# Tuning a nanobody against a polyhydroxyalkanoic acid system protein

The target is a polyhydroxyalkanoic acid system protein from Planctomycetia.

Target sequence: MANYYVVVPHALGQDEALARLQRFLEDIERRYAPQVSDVRGEWEQNRLEFGFVASGLSIDGAMVVEHESVEVSGPLPLIAAMFRGRIEQTIRDELARLLQ

Starting nanobody, numbered sequentially: QVQLVESGGGLVQAGGTLKLSCAASGSISSFDILAWYRQAPGKQRELVASITGDGTIKYADSVKGRFTISKDNAENTLYLRMNSLKPEDTAVYYCKAVLFIGFSLYEYWGQGTQVTVSS

All structures and binding changes here are computed predictions, not measurements.

## 1. I101E and L105H

Together, I101E and L105H are predicted to be severely damaging. In the starting binder's CDR3 loop, Ile101 grazes target Arg86, while Leu105 rests against target Phe83 and makes a backbone hydrogen bond to Ser55. The variant has no reliable placement. Polar side chains may suit these positions poorly, but their effects cannot be separated.

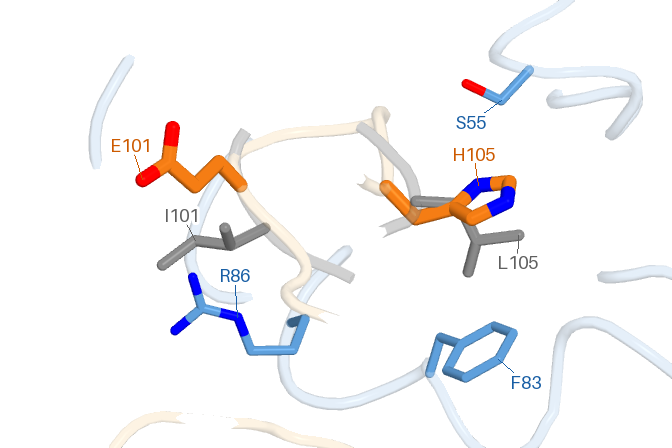
L105H and I101E, with old side chains in gray, new ones in orange, and target Ser55, Phe83 and Arg86 in blue. Only one of the repeated predictions is pictured each time, with dashes for its possible hydrogen bonds; some don't hold up in repeat predictions, and the text doesn't count them.

## 2. I33V and S104R

With I33V and S104R, the modelled interface improves, and this variant becomes the running best. In CDR1, Ile33 packs against target Met82 and Phe83, whereas the shorter valine only brushes Met82. In CDR3, Arg104 lies against target Gln35, as serine did. These contacts do not explain the gain or show which substitution supplies it.

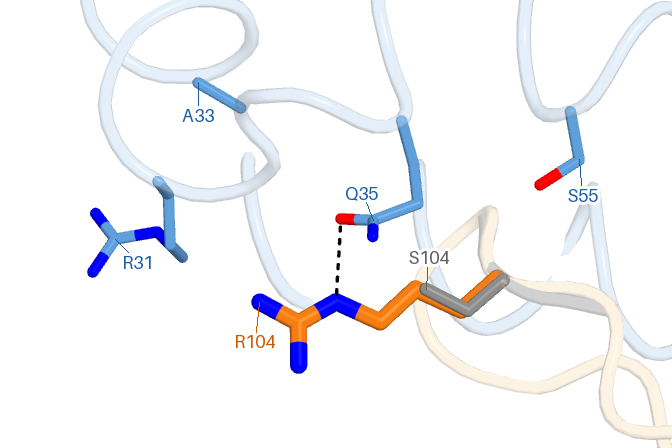
S104R with target Arg31, Ala33, Gln35 and Ser55.

## 3. L99Q

The L99Q variant is expected to be a weaker binder and is dropped. Leu99 in CDR3 only skims target Arg86, and glutamine makes no lasting contact. Binder Ile101 also loses its packing against Arg86, so the leucine may help position the loop.

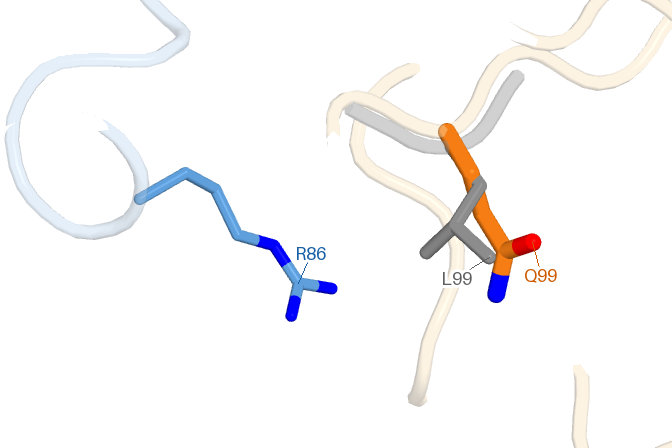
L99Q with target Arg86.

## 4. S30Y and F103D

Combining S30Y and F103D is predicted to destabilize the complex greatly. Binder Ser30 makes a backbone hydrogen bond to target Arg86. Phe103 in CDR3 occupies a largely hydrophobic pocket formed by target Ile28, Tyr32, Val36, Phe52, Ala54, Ile59 and Thr90. Burying a charged aspartate there is probably costly, though the variant's binding geometry is uncertain and Tyr30 may contribute.

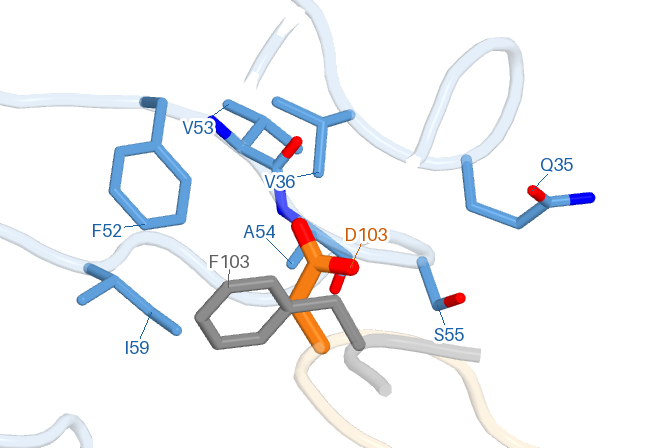
F103D overlaid on the earlier pose, with target Val36, Phe52, Ala54 and Ile59.

## 5. I101V and R104N

The variant carrying I101V and R104N is much less likely to bind, by the model. In the running best, Ile101 packs against target Arg86 and Arg104 against target Gln35. Both replacements are shorter and might not reach their partners, but there is no dependable structure to check.

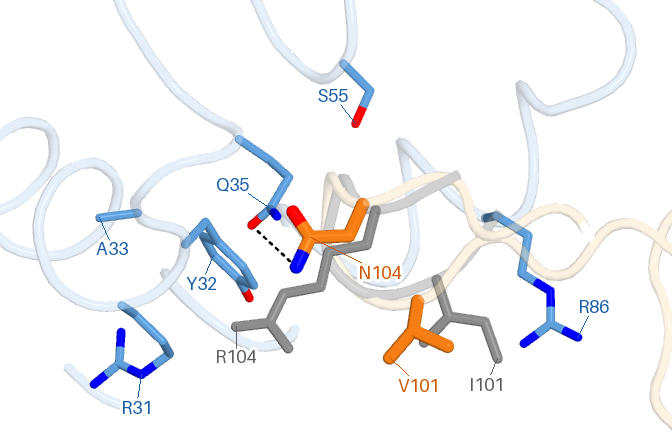
R104N and I101V with target Tyr32, Gln35, Ser55 and Arg86.

## 6. I101K

With I101K alone, the modelled interface deteriorates sharply. Isoleucine lies against target Arg86, whereas lysine finds no steady partner. Charge repulsion could contribute, although the earlier glutamate and valine variants, each with a second substitution, also fit a broader preference for isoleucine's shape and hydrophobicity.

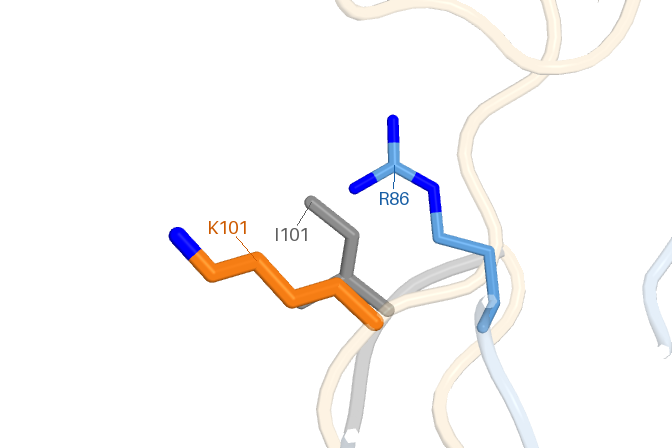
I101K with target Arg86.

## 7. G102D

G102D is predicted to be advantageous and joins I33V and S104R in the running best. Gly102 in CDR3 makes only glancing contact with target Tyr32 and Thr90. Aspartate packs against Tyr32 and adds a backbone hydrogen bond to target Gln35. These gains apparently outweigh the packing lost between binder Ile101 and target Arg86, and between binder Phe103 and target Ile28.

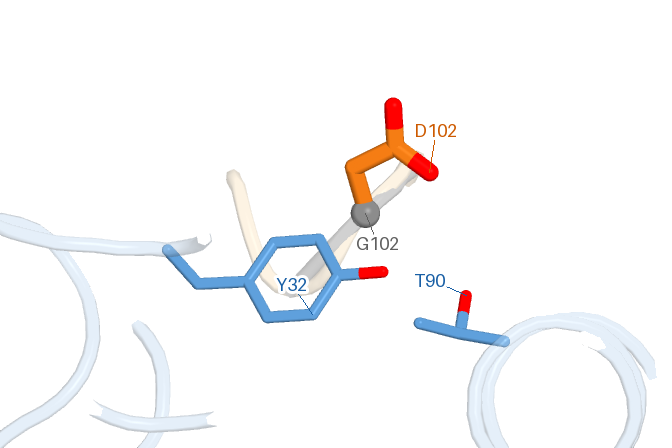
G102D with target Tyr32 and Thr90.

## 8. F103L

F103L is predicted to destabilize the complex relative to the new running best. Leucine keeps most pocket contacts and the backbone hydrogen bond to target Ser55, but no longer reaches Ile59. Binder Phe100 gains a backbone hydrogen bond to target Arg86, which seemingly cannot compensate for a less completely filled pocket.

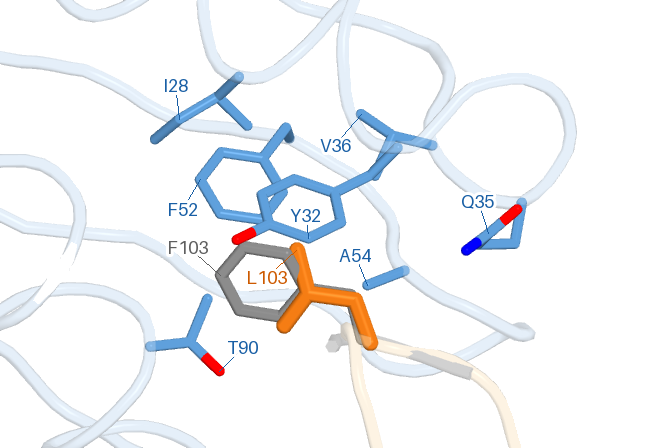
F103L with target Tyr32, Val36, Phe52, Ala54 and Thr90.

## 9. K58Y and F103L

Pairing K58Y with F103L is expected to give a far weaker binder. Lys58 in CDR2 has no persistent target contact, while binder Phe103 fills the pocket. Unlike F103L alone, this pair cannot be placed confidently. That suggests an added cost from Tyr58, which the contacts leave unexplained.

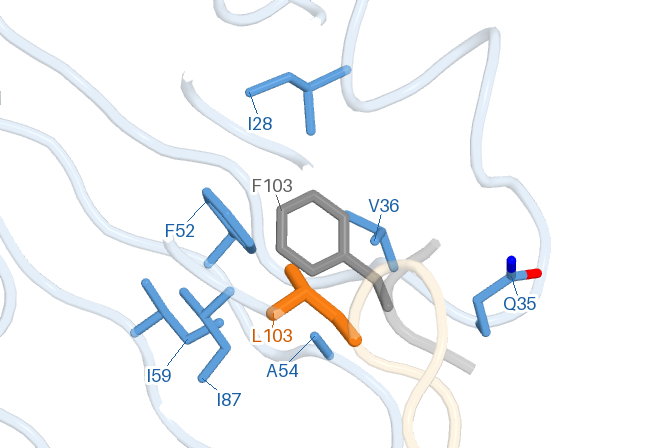
F103L overlaid on the earlier pose, with target Ile28, Val36, Phe52 and Ile59.

## 10. F100L

F100L is predicted to be highly damaging. Leucine at this CDR3 position touches target Leu57, Phe83 and Ile87, just as phenylalanine does, but its neighbours shift. Binder Asp102 loses its hydrogen bond to target Gln35, binder Phe103 trades target Ile59 for Ile28 and Ile87, and binder Val33 settles against target Phe83. The aromatic ring may hold the loop in a more favorable arrangement.

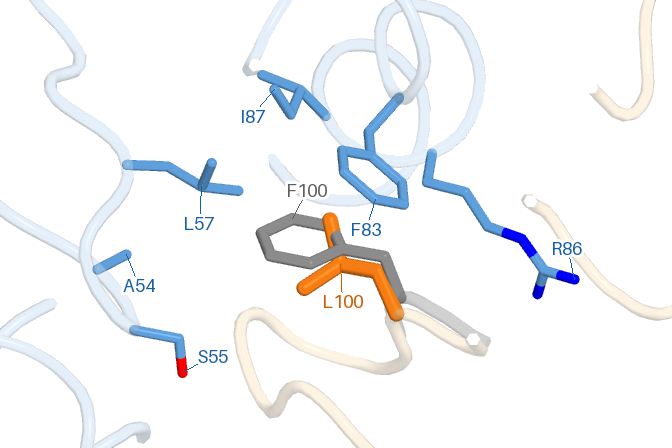
F100L with target Leu57, Phe83, Arg86 and Ile87.

## 11. V98A and F103L

With V98A and F103L, the nanobody is less likely to bind, by the model. Ala98 in CDR3 retains valine's contact with target Phe83, while Leu103 again misses target Ile59. New contacts elsewhere, including a hydrogen bond from binder Arg104 to target Gln35, do not rescue it. The result resembles F103L alone, leaving alanine's effect unclear.

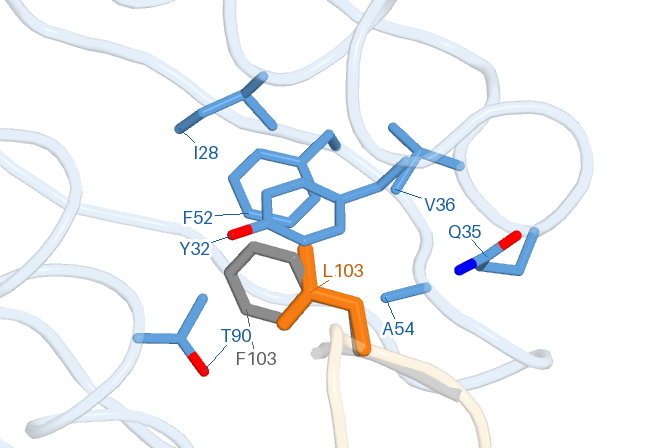
F103L with target Tyr32, Gln35, Val36 and Phe52.

## 12. D54E and F100L

The modelled interface deteriorates greatly with D54E and F100L. Neither aspartate nor glutamate at CDR2 position 54 engages the target steadily. Binder Leu100 keeps phenylalanine's partners and adds target Arg86, yet the bond from binder Asp102 to target Gln35 disappears again. F100L alone could account for the outcome.

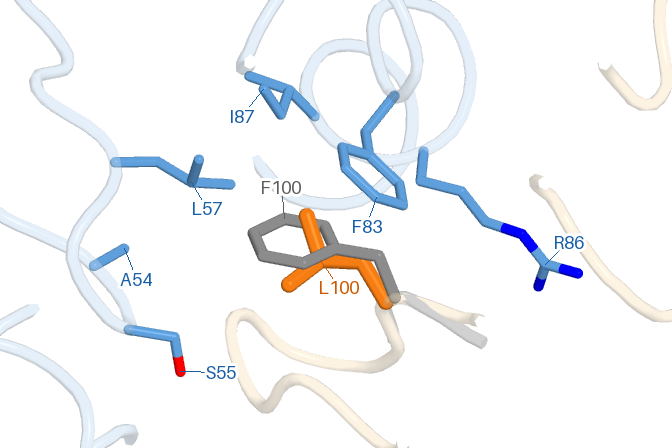
F100L with target Ala54, Leu57, Phe83, Arg86 and Ile87.

## 13. F103I

F103I is predicted to destabilize the complex severely. Phenylalanine reaches across the target's pocket to Ile59, whereas the isoleucine variant has no convincing bound arrangement. Hydrophobicity alone appears insufficient: isoleucine lacks the ring and branches closer to the backbone than leucine, which may make it a poorer fit.

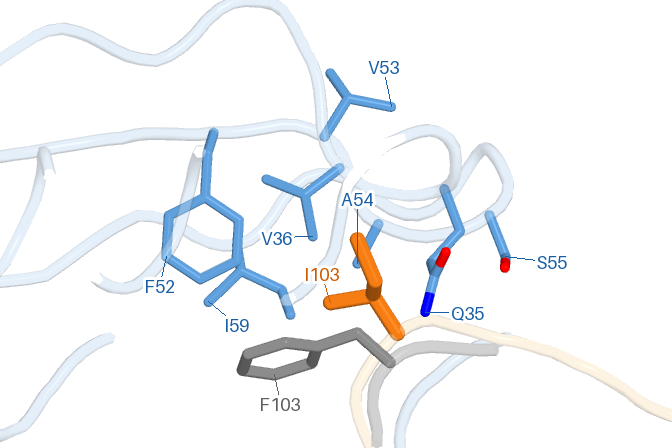
F103I overlaid on the earlier pose, with target Val36, Phe52, Ser55 and Ile59.

## 14. F100Y and F103V

The F100Y and F103V variant is expected to be a much weaker binder. Both original rings sit against hydrophobic target surfaces, and the new contacts cannot be assigned reliably. Tyrosine may bring a hydroxyl near target Leu57, Phe83 and Ile87, while valine probably underfills the pocket. Either could be responsible.

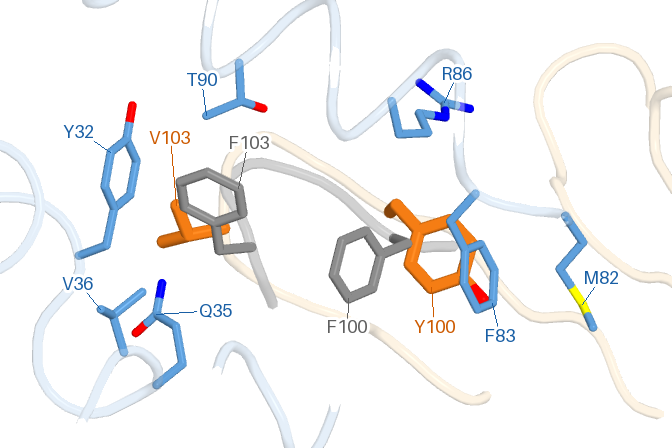
F103V and F100Y overlaid on the earlier pose, with target Tyr32, Val36, Phe83 and Arg86.

## 15. D32N

D32N is predicted to be strongly damaging. Asp32 in CDR1 packs against target Phe83 and Arg86 and forms a salt bridge with the arginine. Asparagine keeps only the Phe83 contact, and binder Asp102 loses its bond to target Gln35. Since side-chain size hardly changes, the missing negative charge is the likely cause.

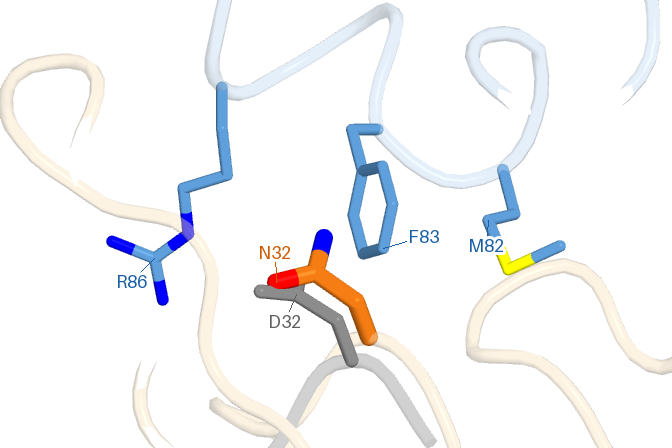
D32N with target Met82, Phe83 and Arg86.

## 16. D54E and F103L

With D54E and F103L, the modelled interface deteriorates. Binder Glu54 just reaches target Arg84, where aspartate had no stable contact. Otherwise the F103L pattern repeats: packing against target Ile59 is lost, and binder Phe100 gains a backbone hydrogen bond to target Arg86.

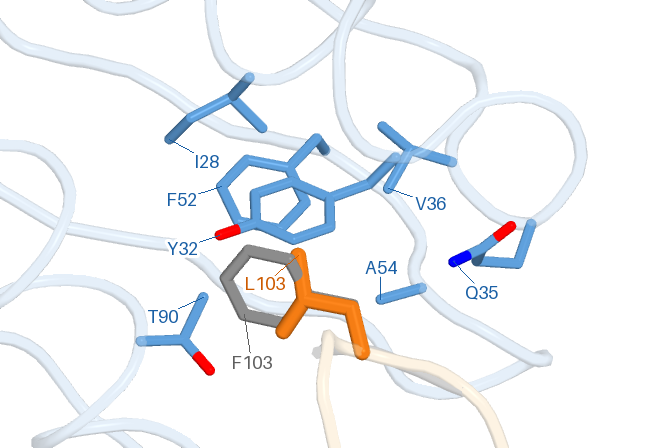
F103L with target Ile28, Tyr32, Phe52 and Thr90.

## 17. V33I and F103A

V33I with F103A is far less likely to bind, by the model. Binder Val33, which lightly touches target Met82 and Phe83, reverts to isoleucine, while position 103 shrinks to a methyl side chain. No trustworthy pose emerges. An emptied pocket is a plausible cause, although the two substitutions are not separated.

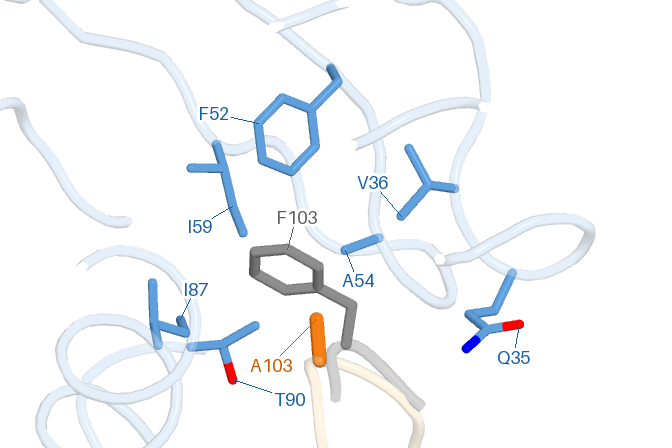
F103A overlaid on the earlier pose, with target Val36, Phe52, Ile59 and Thr90.

## What this target wants

The best design overall is variant 7, carrying I33V, G102D and S104R. It is predicted to be a much stronger binder than the starting nanobody, with moderate confidence in its modelled interface.

Final sequence: QVQLVESGGGLVQAGGTLKLSCAASGSISSFDVLAWYRQAPGKQRELVASITGDGTIKYADSVKGRFTISKDNAENTLYLRMNSLKPEDTAVYYCKAVLFIDFRLYEYWGQGTQVTVSS

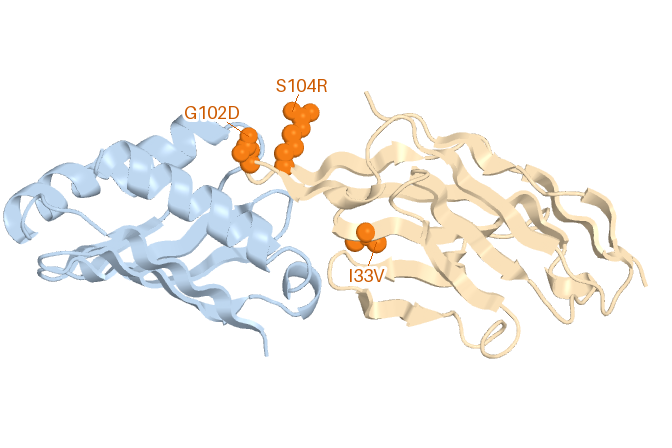
The final complex, with the target pale blue, the binder pale orange, and side chains changed from the start shown as orange spheres.

The predictions favor an interface carried by CDR3, with phenylalanine at binder positions 100 and 103. Phe100 covers target Leu57, Phe83 and Ile87, while Phe103 fills the pocket lined by target Tyr32, Val36, Phe52, Ala54, Ile59 and Thr90. In CDR1, they favor a negative charge at position 32 to pair with target Arg86.

Around these anchors, the model prefers aspartate to glycine at binder position 102, beside target Tyr32 and Gln35, and favors binder Val33 and Arg104 as a pair. The binder also retains hydrophobic Val98 and Leu105 against target Phe83, though neither is tested alone.

The predictions argue against replacing either binder ring with an aliphatic side chain, neutralizing Asp32, or putting glutamine at 99 or lysine at 101. Even a substitution that keeps its own contacts, as F100L does, can unsettle those of its neighbours.